# Fitting a helical minibinder to a Sel1 repeat protein

A tryptophan on one of the target's helices offered a binder two kinds of contact: a broad ring to lie against and a ring NH that can donate a hydrogen bond. It belonged to a bacterial Sel1 repeat family protein, of which the sequence used here may be a single domain.

Target sequence: MVSQNTNRSISRAQYNLGAMYYNGQGVPQNFIKTHMWYKLAAAQGYKSAVKSRDLVAAKMAPQQMAEAQRLASEWKPNKR

Starting minibinder, 77 residues: MSAAERAEVRRLRREAKNVKDLITEVLVEQGRDELARQIDRAYEEFAKGNDDPRELRRVLTRFVKFLERVVENELEQ

Modelled complex:
């Protein structure tokens, strides 16, 4: 019941954090972190994050993409 | 202080509040009302306590990093 609203709010928070890294608002601009947060939001079903993730990926070098993928795989891995 | 710097701080305050509101909404839904209230109070203290835009930006940046840790560690997914 509550999980759908909870997932929606979590994914929106993740998306907004990514946007802050994208714009350098409150944190230094960081496209690697941007991509990581957008990827996590997309995985939670926030569809706007899919497009935004791909848009920022187009601005990134391959080395930056590899780092973003590593960070996303390490972020709170579902160790359970 | 330039108009651009003041606008940047206003945007940062608004974005930090938006993220904070989403987080506290989740915490309340998960029965963590006291933590949600603590985060609300921390936001008000960080957002109100400084007339210097550079210092306010620094304080809000720390608050945003704190919110990032809450998303990582405290929200059930």
């Amino acid at each position: 019941m509550v999980s759908q609203n909870t997932n929606r709010s979590i994914s929106r928070a993740q998306y907004n954090l990514g946007a802050m890294y994208y714009n350098g608002q409150g944190v230094p601009q960081n496209f690697i972190k941007t991509h990581m947060w957008y990827k996590l939001a997309a995985a939670q079903g926030y569809k706007s994050a899919v497009k935004s993730r791909d848009l920022v990926a187009a601005k990134m070098a391959p080395q930056q993409m590899a780092e973003a993928q590593r960070l996303a795989s390490e972020w709170k891995p579902n160790k359970r | 202080m330039s108009a651009a710097e003041r606008a940047e701080v206003r945007r940062l305050r608004r974005e930090a509040k938006n993220v904070k509101d989403l987080i506290t909404e989740v915490l309340v839904e998960q029965g963590r009302d006291e933590l949600a209230r603590q985060i609300d109070r921390a936001y008000e203290e960080f957002a109100k306590g400084n007339d210097d835009p550079r210092e306010l930006r620094r304080v809000l940046t720390r608050f945003v990093k704190f919110l990032e840790r809450v998303v990582e560690n405290e929200l059930e997914q």

Every binding outcome below rests on an assessment of predicted structures, so the poses and the outcomes alike were computed rather than measured.

The binder presented its first and third helices to the target. Each candidate was made from, and compared with, the parent sequence, meaning the best design up to that point.

## The third helix and the target's aromatic residues

The first candidate combined Glu15Ser, Val64Trp and Glu68Val. In the binder, Glu15 had grazed target Met20 and Gln25, and Val64 had rested on target Met20 and Val27. Glu68 had lain against target Tyr21 and Trp37, hydrogen-bonding to both, and formed a salt bridge with target Lys33. Once these substitutions were introduced, the predicted interaction weakened. No reliable pose emerged. Valine cannot make glutamate's polar contacts, and tryptophan may have been too bulky, but their effects could not be separated.

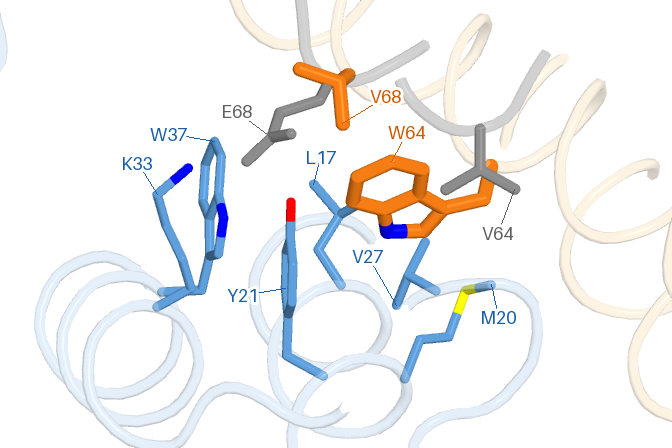
Val64Trp and Glu68Val near target Met20, Tyr21, Val27 and Trp37, with old side chains in gray, new ones in orange and target residues in blue. These views use one predicted model apiece and draw its polar contacts as dashes; a bond that most other predictions lack is treated as absent in the text.

The next candidate carried Val28Arg, Glu68Gln and Glu76Asp. Val28 had made no lasting contact, Glu68 had bonded to the target's aromatic pair, and Glu76 had brushed target Thr6 and Ile10. In this binder, the substitutions sharply reduced predicted binding, and the complex could not be modelled with confidence. Glutamine keeps glutamate's shape without its charge, so the charge may have mattered, although either accompanying substitution could also have been responsible.

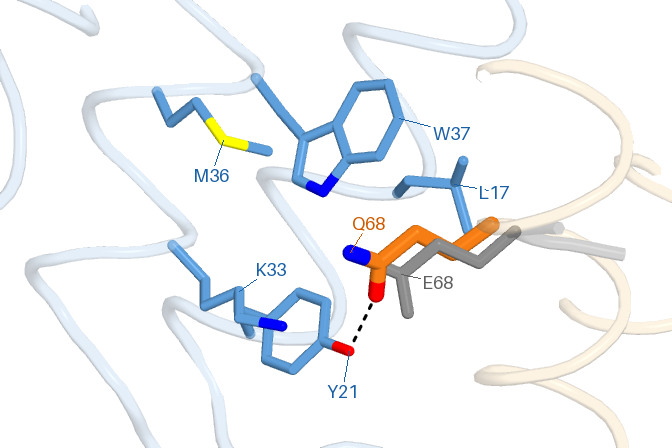
Glu68Gln beside target Tyr21, Lys33 and Trp37.

Val19Tyr, Val26Gln, Glu29Val and Glu68Leu came together. Val19 had touched target Asn16 and Leu17, Val26 had sat against target Thr6, Ser9 and Ile10, and Glu29 had hydrogen-bonded to that same Thr6. Glu68 had engaged target Tyr21, Lys33 and Trp37. When the set was introduced into the parent sequence, modelled binding was greatly weakened. The binder's placement became uncertain, plausibly because polar and nonpolar side chains had been exchanged at several contact points at once.

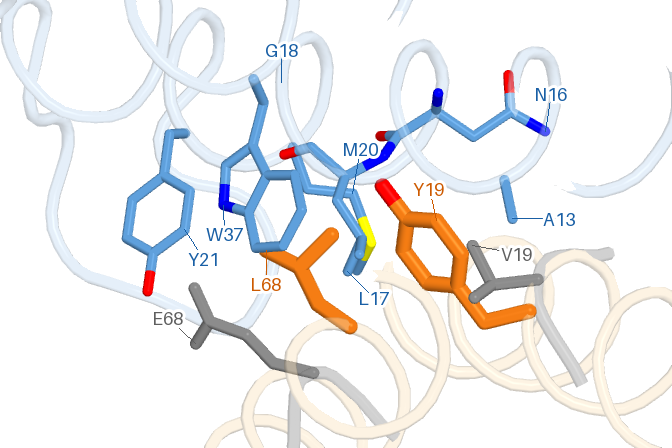
Glu68Leu and Val19Tyr, laid onto the parent's pose, with target Asn16, Leu17, Tyr21 and Trp37.

## The binder's tail and the helical face beside it

Glu72Arg reversed the charge of a binder residue that had leaned on target Trp75. Once it was introduced, the computed interaction weakened. Arginine kept the Trp75 contact and added a hydrogen bond to the backbone of target Glu74, but binder Gln77 came away from target Ile10. The loss elsewhere may have outweighed the new bond, which is a reason to inspect the whole interface after any substitution.

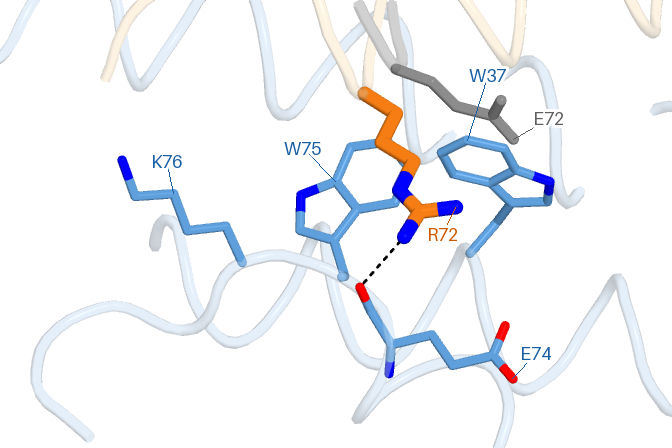
Glu72Arg with target Glu74, Trp75 and Lys76.

Gln77Leu changed the binder's terminal residue, which had contacted target Ile10 and Trp75 and hydrogen-bonded to target Gln44. In this binder, it did not appreciably alter predicted binding, and it was not kept. Leucine reached target Ile10, Trp75 and Pro77, while the hydrogen bond disappeared and binder Leu75 lost its hold on Ile10. The gains and losses apparently cancelled.

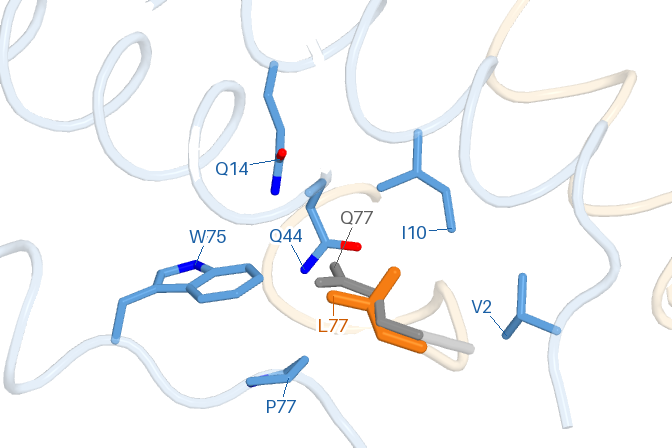
Gln77Leu among target Ile10, Gln44, Trp75 and Pro77.

Another candidate joined Arg13Lys, Glu29Asp, Lys65Ala and Glu68Val. Arg13 had had no stable partner, whereas Glu29 had bonded to target Thr6, Lys65 had lain on target Val27, and Glu68 had held target Tyr21, Lys33 and Trp37. When these entered the parent sequence, predicted binding was severely weakened. There was no trustworthy pose to inspect. Every candidate so far that replaced Glu68 had fared poorly, which suggested, without isolating it, that this glutamate helped position the binder.

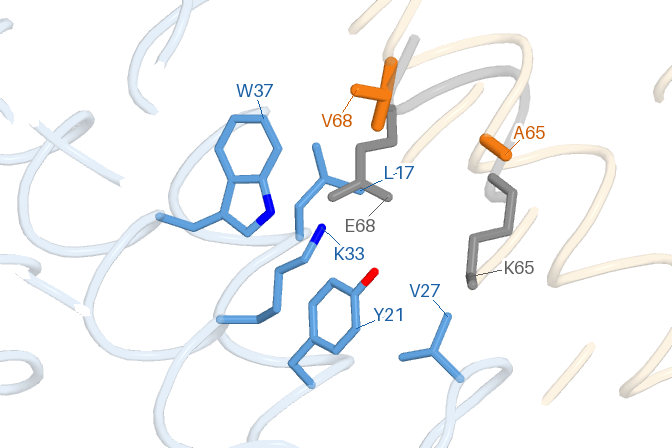
Glu68Val and Lys65Ala, superimposed on the parent's pose, near target Tyr21, Val27, Lys33 and Trp37.

Gln77Asp replaced the terminal glutamine that had met target Ile10, Gln44 and Trp75. Once it was introduced, the modelled interaction weakened. Aspartate made no persistent contact with the target. Since leucine had been tolerated here, a short, charged side chain was probably a poor match for the nonpolar surfaces of Ile10 and Trp75.

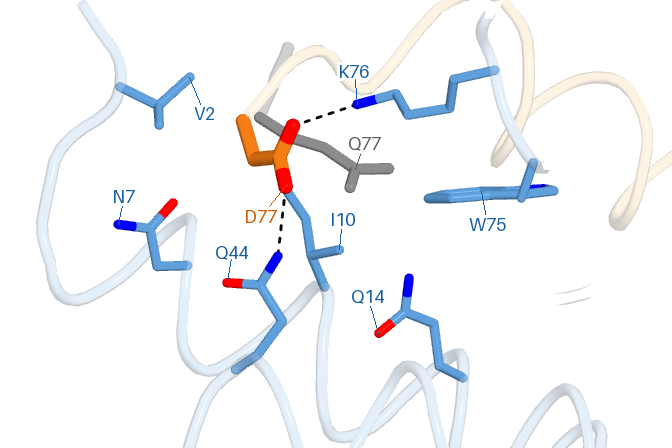
Gln77Asp with target Ile10, Gln44 and Trp75.

Leu22His, Val64Phe and Glu72Thr were tried as a group. Leu22 had nestled against target Ser9, Arg12 and Ala13, Val64 against target Met20 and Val27, and Glu72 against target Trp75. In this binder, the group greatly reduced computed binding and left the pose unresolved. Rings may have fitted badly where aliphatic side chains had sat, though the threonine could also have contributed.

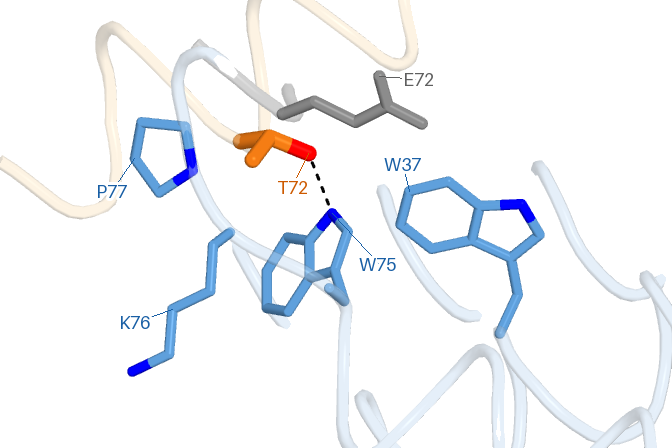
Glu72Thr near target Trp37, Trp75, Lys76 and Pro77.

Glu76Gln neutralized a tail residue that had only skimmed target Thr6 and Ile10. When it was introduced into the parent sequence, predicted binding was weakened. The glutamine found no steady partner, and neighboring Gln77 lost its hydrogen bond to target Gln44. The effect was probably indirect, through the way the tail lay.

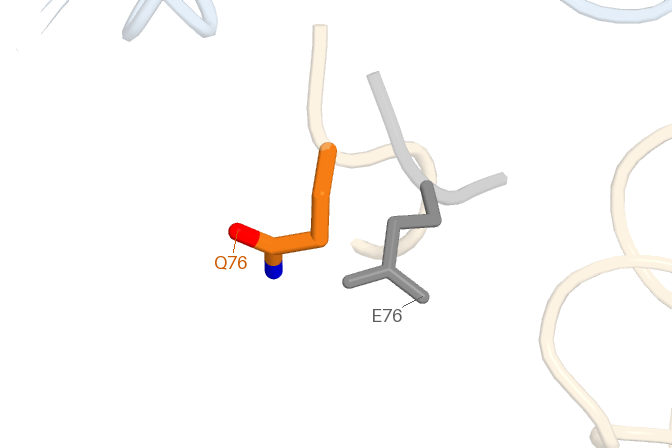
Glu76Gln, with no target residue near enough to be drawn.

## The first helix and the target's amino-terminal end

Val26Ile added a methylene group to a binder side chain seated on target Thr6, Ser9 and Ile10. Once it was introduced, the predicted interaction strengthened greatly, and this candidate became the parent sequence. Isoleucine stayed against Ser9 and Ile10 while the pose shifted. Binder Glu15 gained a hydrogen bond to target Gln25, Val19 moved from target Asn16 and Leu17 to Met20, and Leu22 exchanged target Ala13 for Asn16. A slightly larger nonpolar side chain seems to have reseated the helix more favorably.

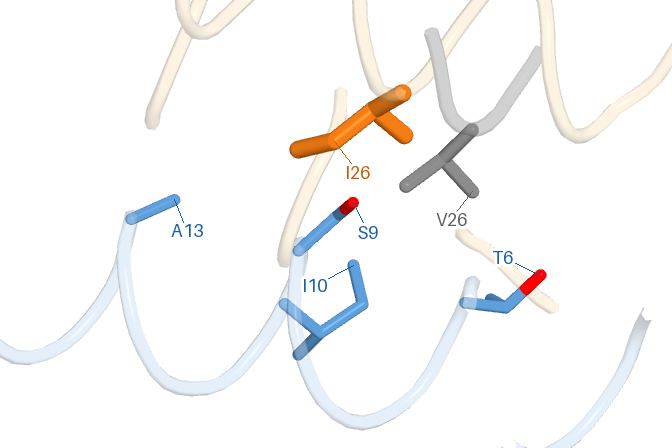
Val26Ile against target Thr6, Ser9, Ile10 and Ala13.

Glu29Asp, Thr61Arg, Glu68Ser and Glu74Gly followed. In the shifted pose, Glu29 had touched target Asn5 and hydrogen-bonded to target Ser9 and the Thr6 backbone, and Thr61 had bonded to the backbone of target Gly26. Glu68 had met target Leu17, Tyr21 and Trp37, and binder Glu74 had rested on target Ile10. In this binder, the combination reduced modelled binding. Asp29 still bonded to Ser9, although binder Glu25 no longer did. Arg61 and Ser68 made only glancing contacts and Gly74 made none that lasted, so a loosened third helix was the likely cause.

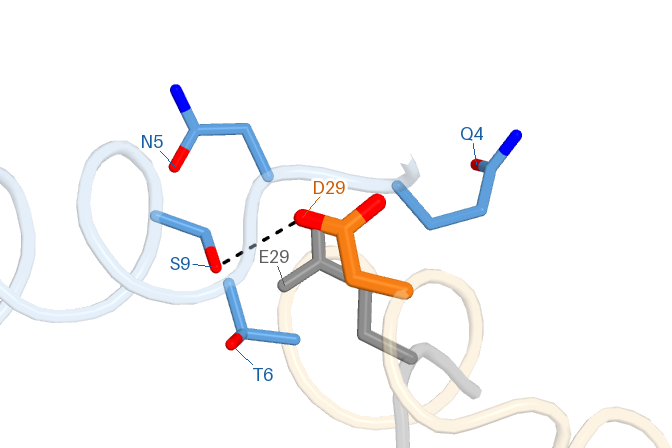
Glu29Asp beside target Gln4, Asn5, Thr6 and Ser9.

Glu29Asp then appeared with Glu72Arg, Asn73Glu and Leu75Ala. Glu29 had engaged target Asn5, Thr6 and Ser9, and Glu72 had lain on target Trp75. Asn73 had lacked a regular contact, and Leu75 had just reached target Pro77. When these substitutions were introduced into the parent sequence, predicted binding was improved, and all four were carried forward.

Asp29 lay against target Asn5 and Thr6 and bonded to Ser9, while binder Glu25 again lost its bond there. Arg72 and Ala75 both met target Trp75, and Glu73 remained unengaged. The small alanine may have let the tail settle against the ring, but no substitution could be credited alone. Glu72Arg had been unfavorable by itself in the earlier parent, so either its effect depended on context or its companions outweighed it.

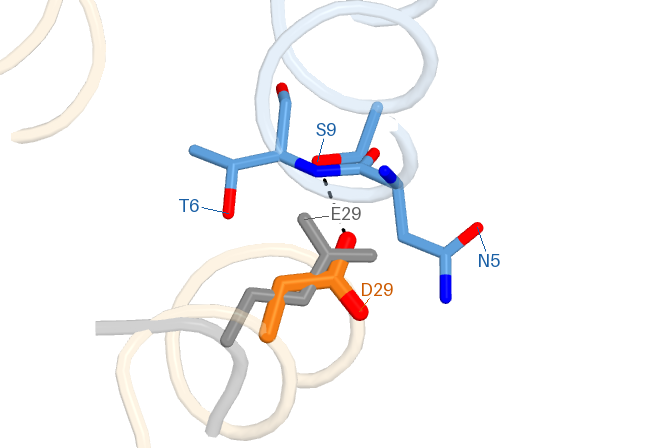
Glu29Asp with target Asn5, Thr6 and Ser9.

## The nonpolar face of the third helix

Val64Phe, Leu67Lys and Val71Ile altered successive turns of the binder's helix. Val64 had covered target Met20 and Val27, Leu67 had covered target Ala13 and Leu17, and Val71 had sat among target Ile10, Gln14, Leu17, Trp37 and Trp75. Once they were introduced, the computed interaction weakened drastically, and no dependable pose remained. Burying a lysine is generally costly, and added bulk at the other positions may have crowded a close fit.

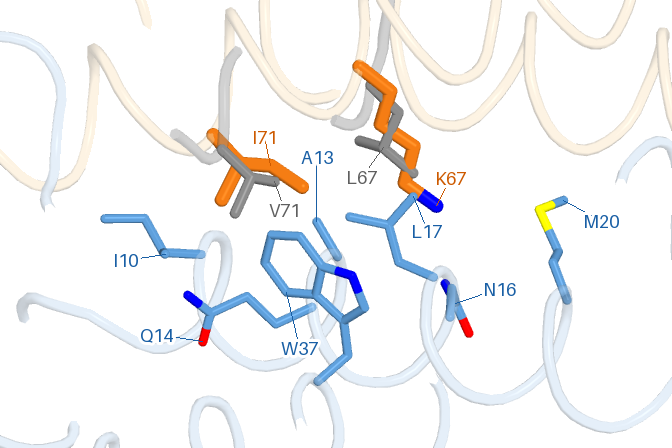
Val71Ile and Leu67Lys near target Ile10, Ala13, Gln14, Leu17 and Trp37.

Thr61His exchanged the binder residue that had hydrogen-bonded to the backbone of target Gly26. In this binder, it made little difference to predicted binding, and threonine was retained. Histidine bonded to the same backbone, suggesting that the bond mattered more than the exact shape of the side chain.

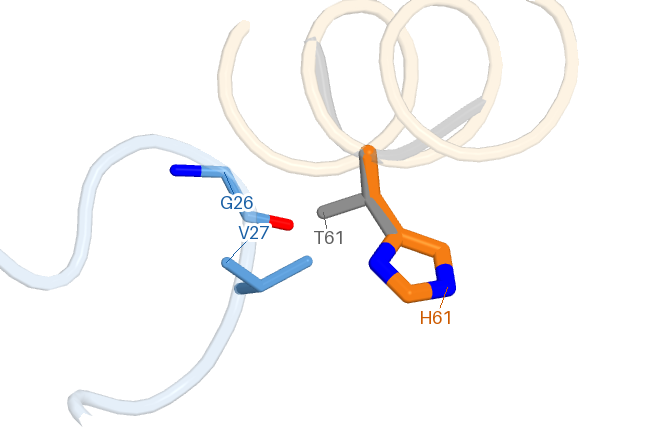
Thr61His beside target Gly26 and Val27.

The next candidate combined Leu60Ile, Lys65Pro and Arg72Leu. Leu60 had touched target Gly26, Lys65 had stood near the like charge of target Lys33, and Arg72 had rested on target Trp75. When these entered the parent sequence, modelled binding was greatly weakened. Ile60 and Leu72 kept their partners, and Pro65 had no lasting contact, but binder Val64 and Leu67 lost target Met20 and Ala13, respectively. Proline lacks the backbone NH that a helix relies on, so distortion plausibly outweighed any relief of charge repulsion.

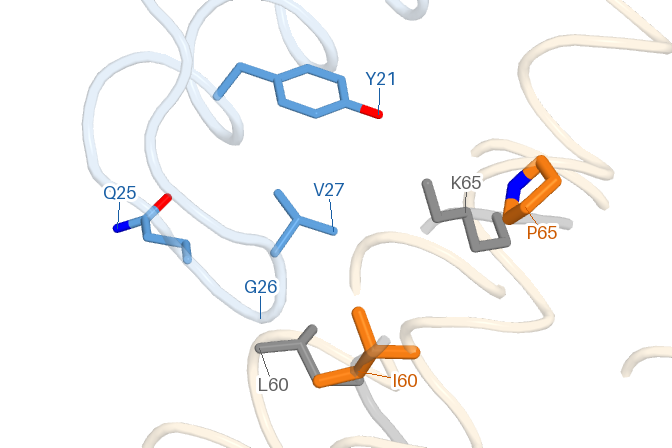
Leu60Ile and Lys65Pro with target Tyr21, Gln25, Gly26 and Val27.

## The rim by the target's chain ends

Gln30Asn, Tyr43Phe and Glu74Tyr were made together. Gln30 had grazed target Thr6, Tyr43 on the second helix had made no sustained contact, and binder Glu74 had lain against target Thr6 and Ile10. Once they were introduced, the predicted interaction strengthened, and this candidate became the parent sequence. Asn30 brushed target Val2 and Thr6, Phe43 stayed out of the interface, and Tyr74 hydrogen-bonded through its backbone to target Arg80. Binder Arg72 gained contact with target Pro77 and bonds to the backbones of target Lys76 and Asn78, while Val71 left target Ile10. Closer pairing with the target's carboxy-terminal loop probably explained the gain, though the responsible substitution was unclear.

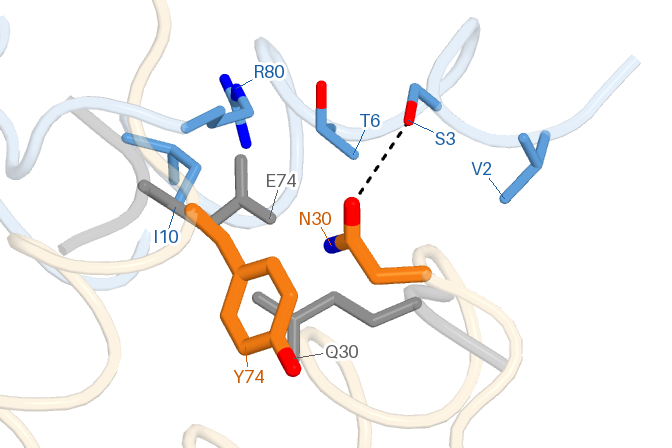
Glu74Tyr and Gln30Asn near target Val2, Thr6, Ile10 and Arg80.

Tyr74Phe removed the hydroxyl from the binder residue whose backbone had bonded to target Arg80. In this binder, it left computed binding essentially unaltered, and tyrosine stayed. Phe74 merely skimmed target Ile10 and lacked the Arg80 bond. The contacts did not explain why this cost so little, but the hydroxyl appeared dispensable.

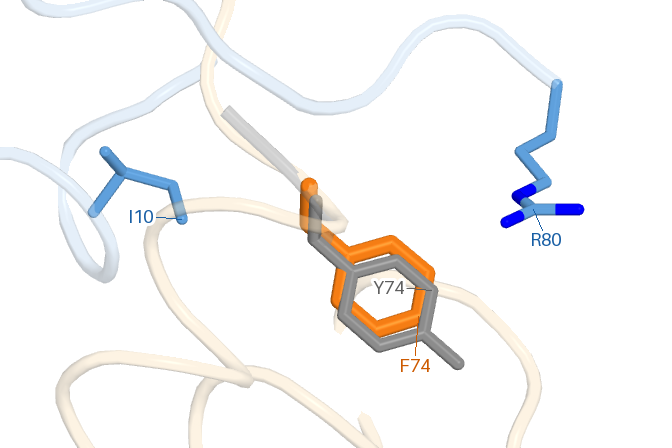
Tyr74Phe with target Ile10 and Arg80.

## The interface as a whole

The best design overall carried Val26Ile, Glu29Asp, Gln30Asn, Tyr43Phe, Glu72Arg, Asn73Glu, Glu74Tyr and Leu75Ala. Its interface was modelled with confidence, and its predicted binding was far better than that of the starting design.

Final sequence: MSAAERAEVRRLRREAKNVKDLITEILVDNGRDELARQIDRAFEEFAKGNDDPRELRRVLTRFVKFLERVVREYAEQ

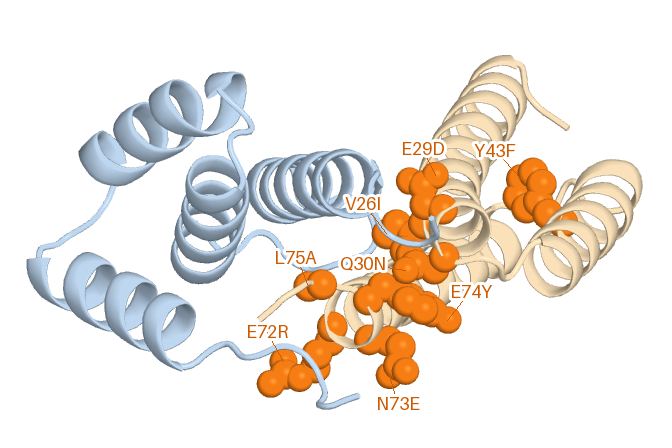
The final complex, with the target in pale blue, the binder in pale orange and side chains that differ from the start as orange spheres.

On the binder's first helix, the predictions favored isoleucine at position 26 against target Ser9 and Ile10, the only gain traced to a single substitution. Aliphatic residues at 19 and 22 accompanied it, flanked by hydrogen-bonding side chains at 15 and 29 for target Gln25 and Ser9.

On the third helix, they favored a hydrogen-bonding residue at 61 for the target's Gly26 backbone, and modest aliphatic side chains at 64, 67 and 71 for the surface around target Leu17, Met20 and Trp37. Glutamate at 68, facing target Tyr21 and Trp37, appeared worth preserving, although it was never replaced alone. Positions 72 to 75 did best when they lay along the target's loop from Trp75 to Arg80, held partly by backbone bonds.

The predictions disfavored aspartate at 77 and glutamine at 76 in the starting design. They also disfavored combinations that removed Glu68, placed an aromatic ring at 64, put a charge at 67 or set a proline within the third helix.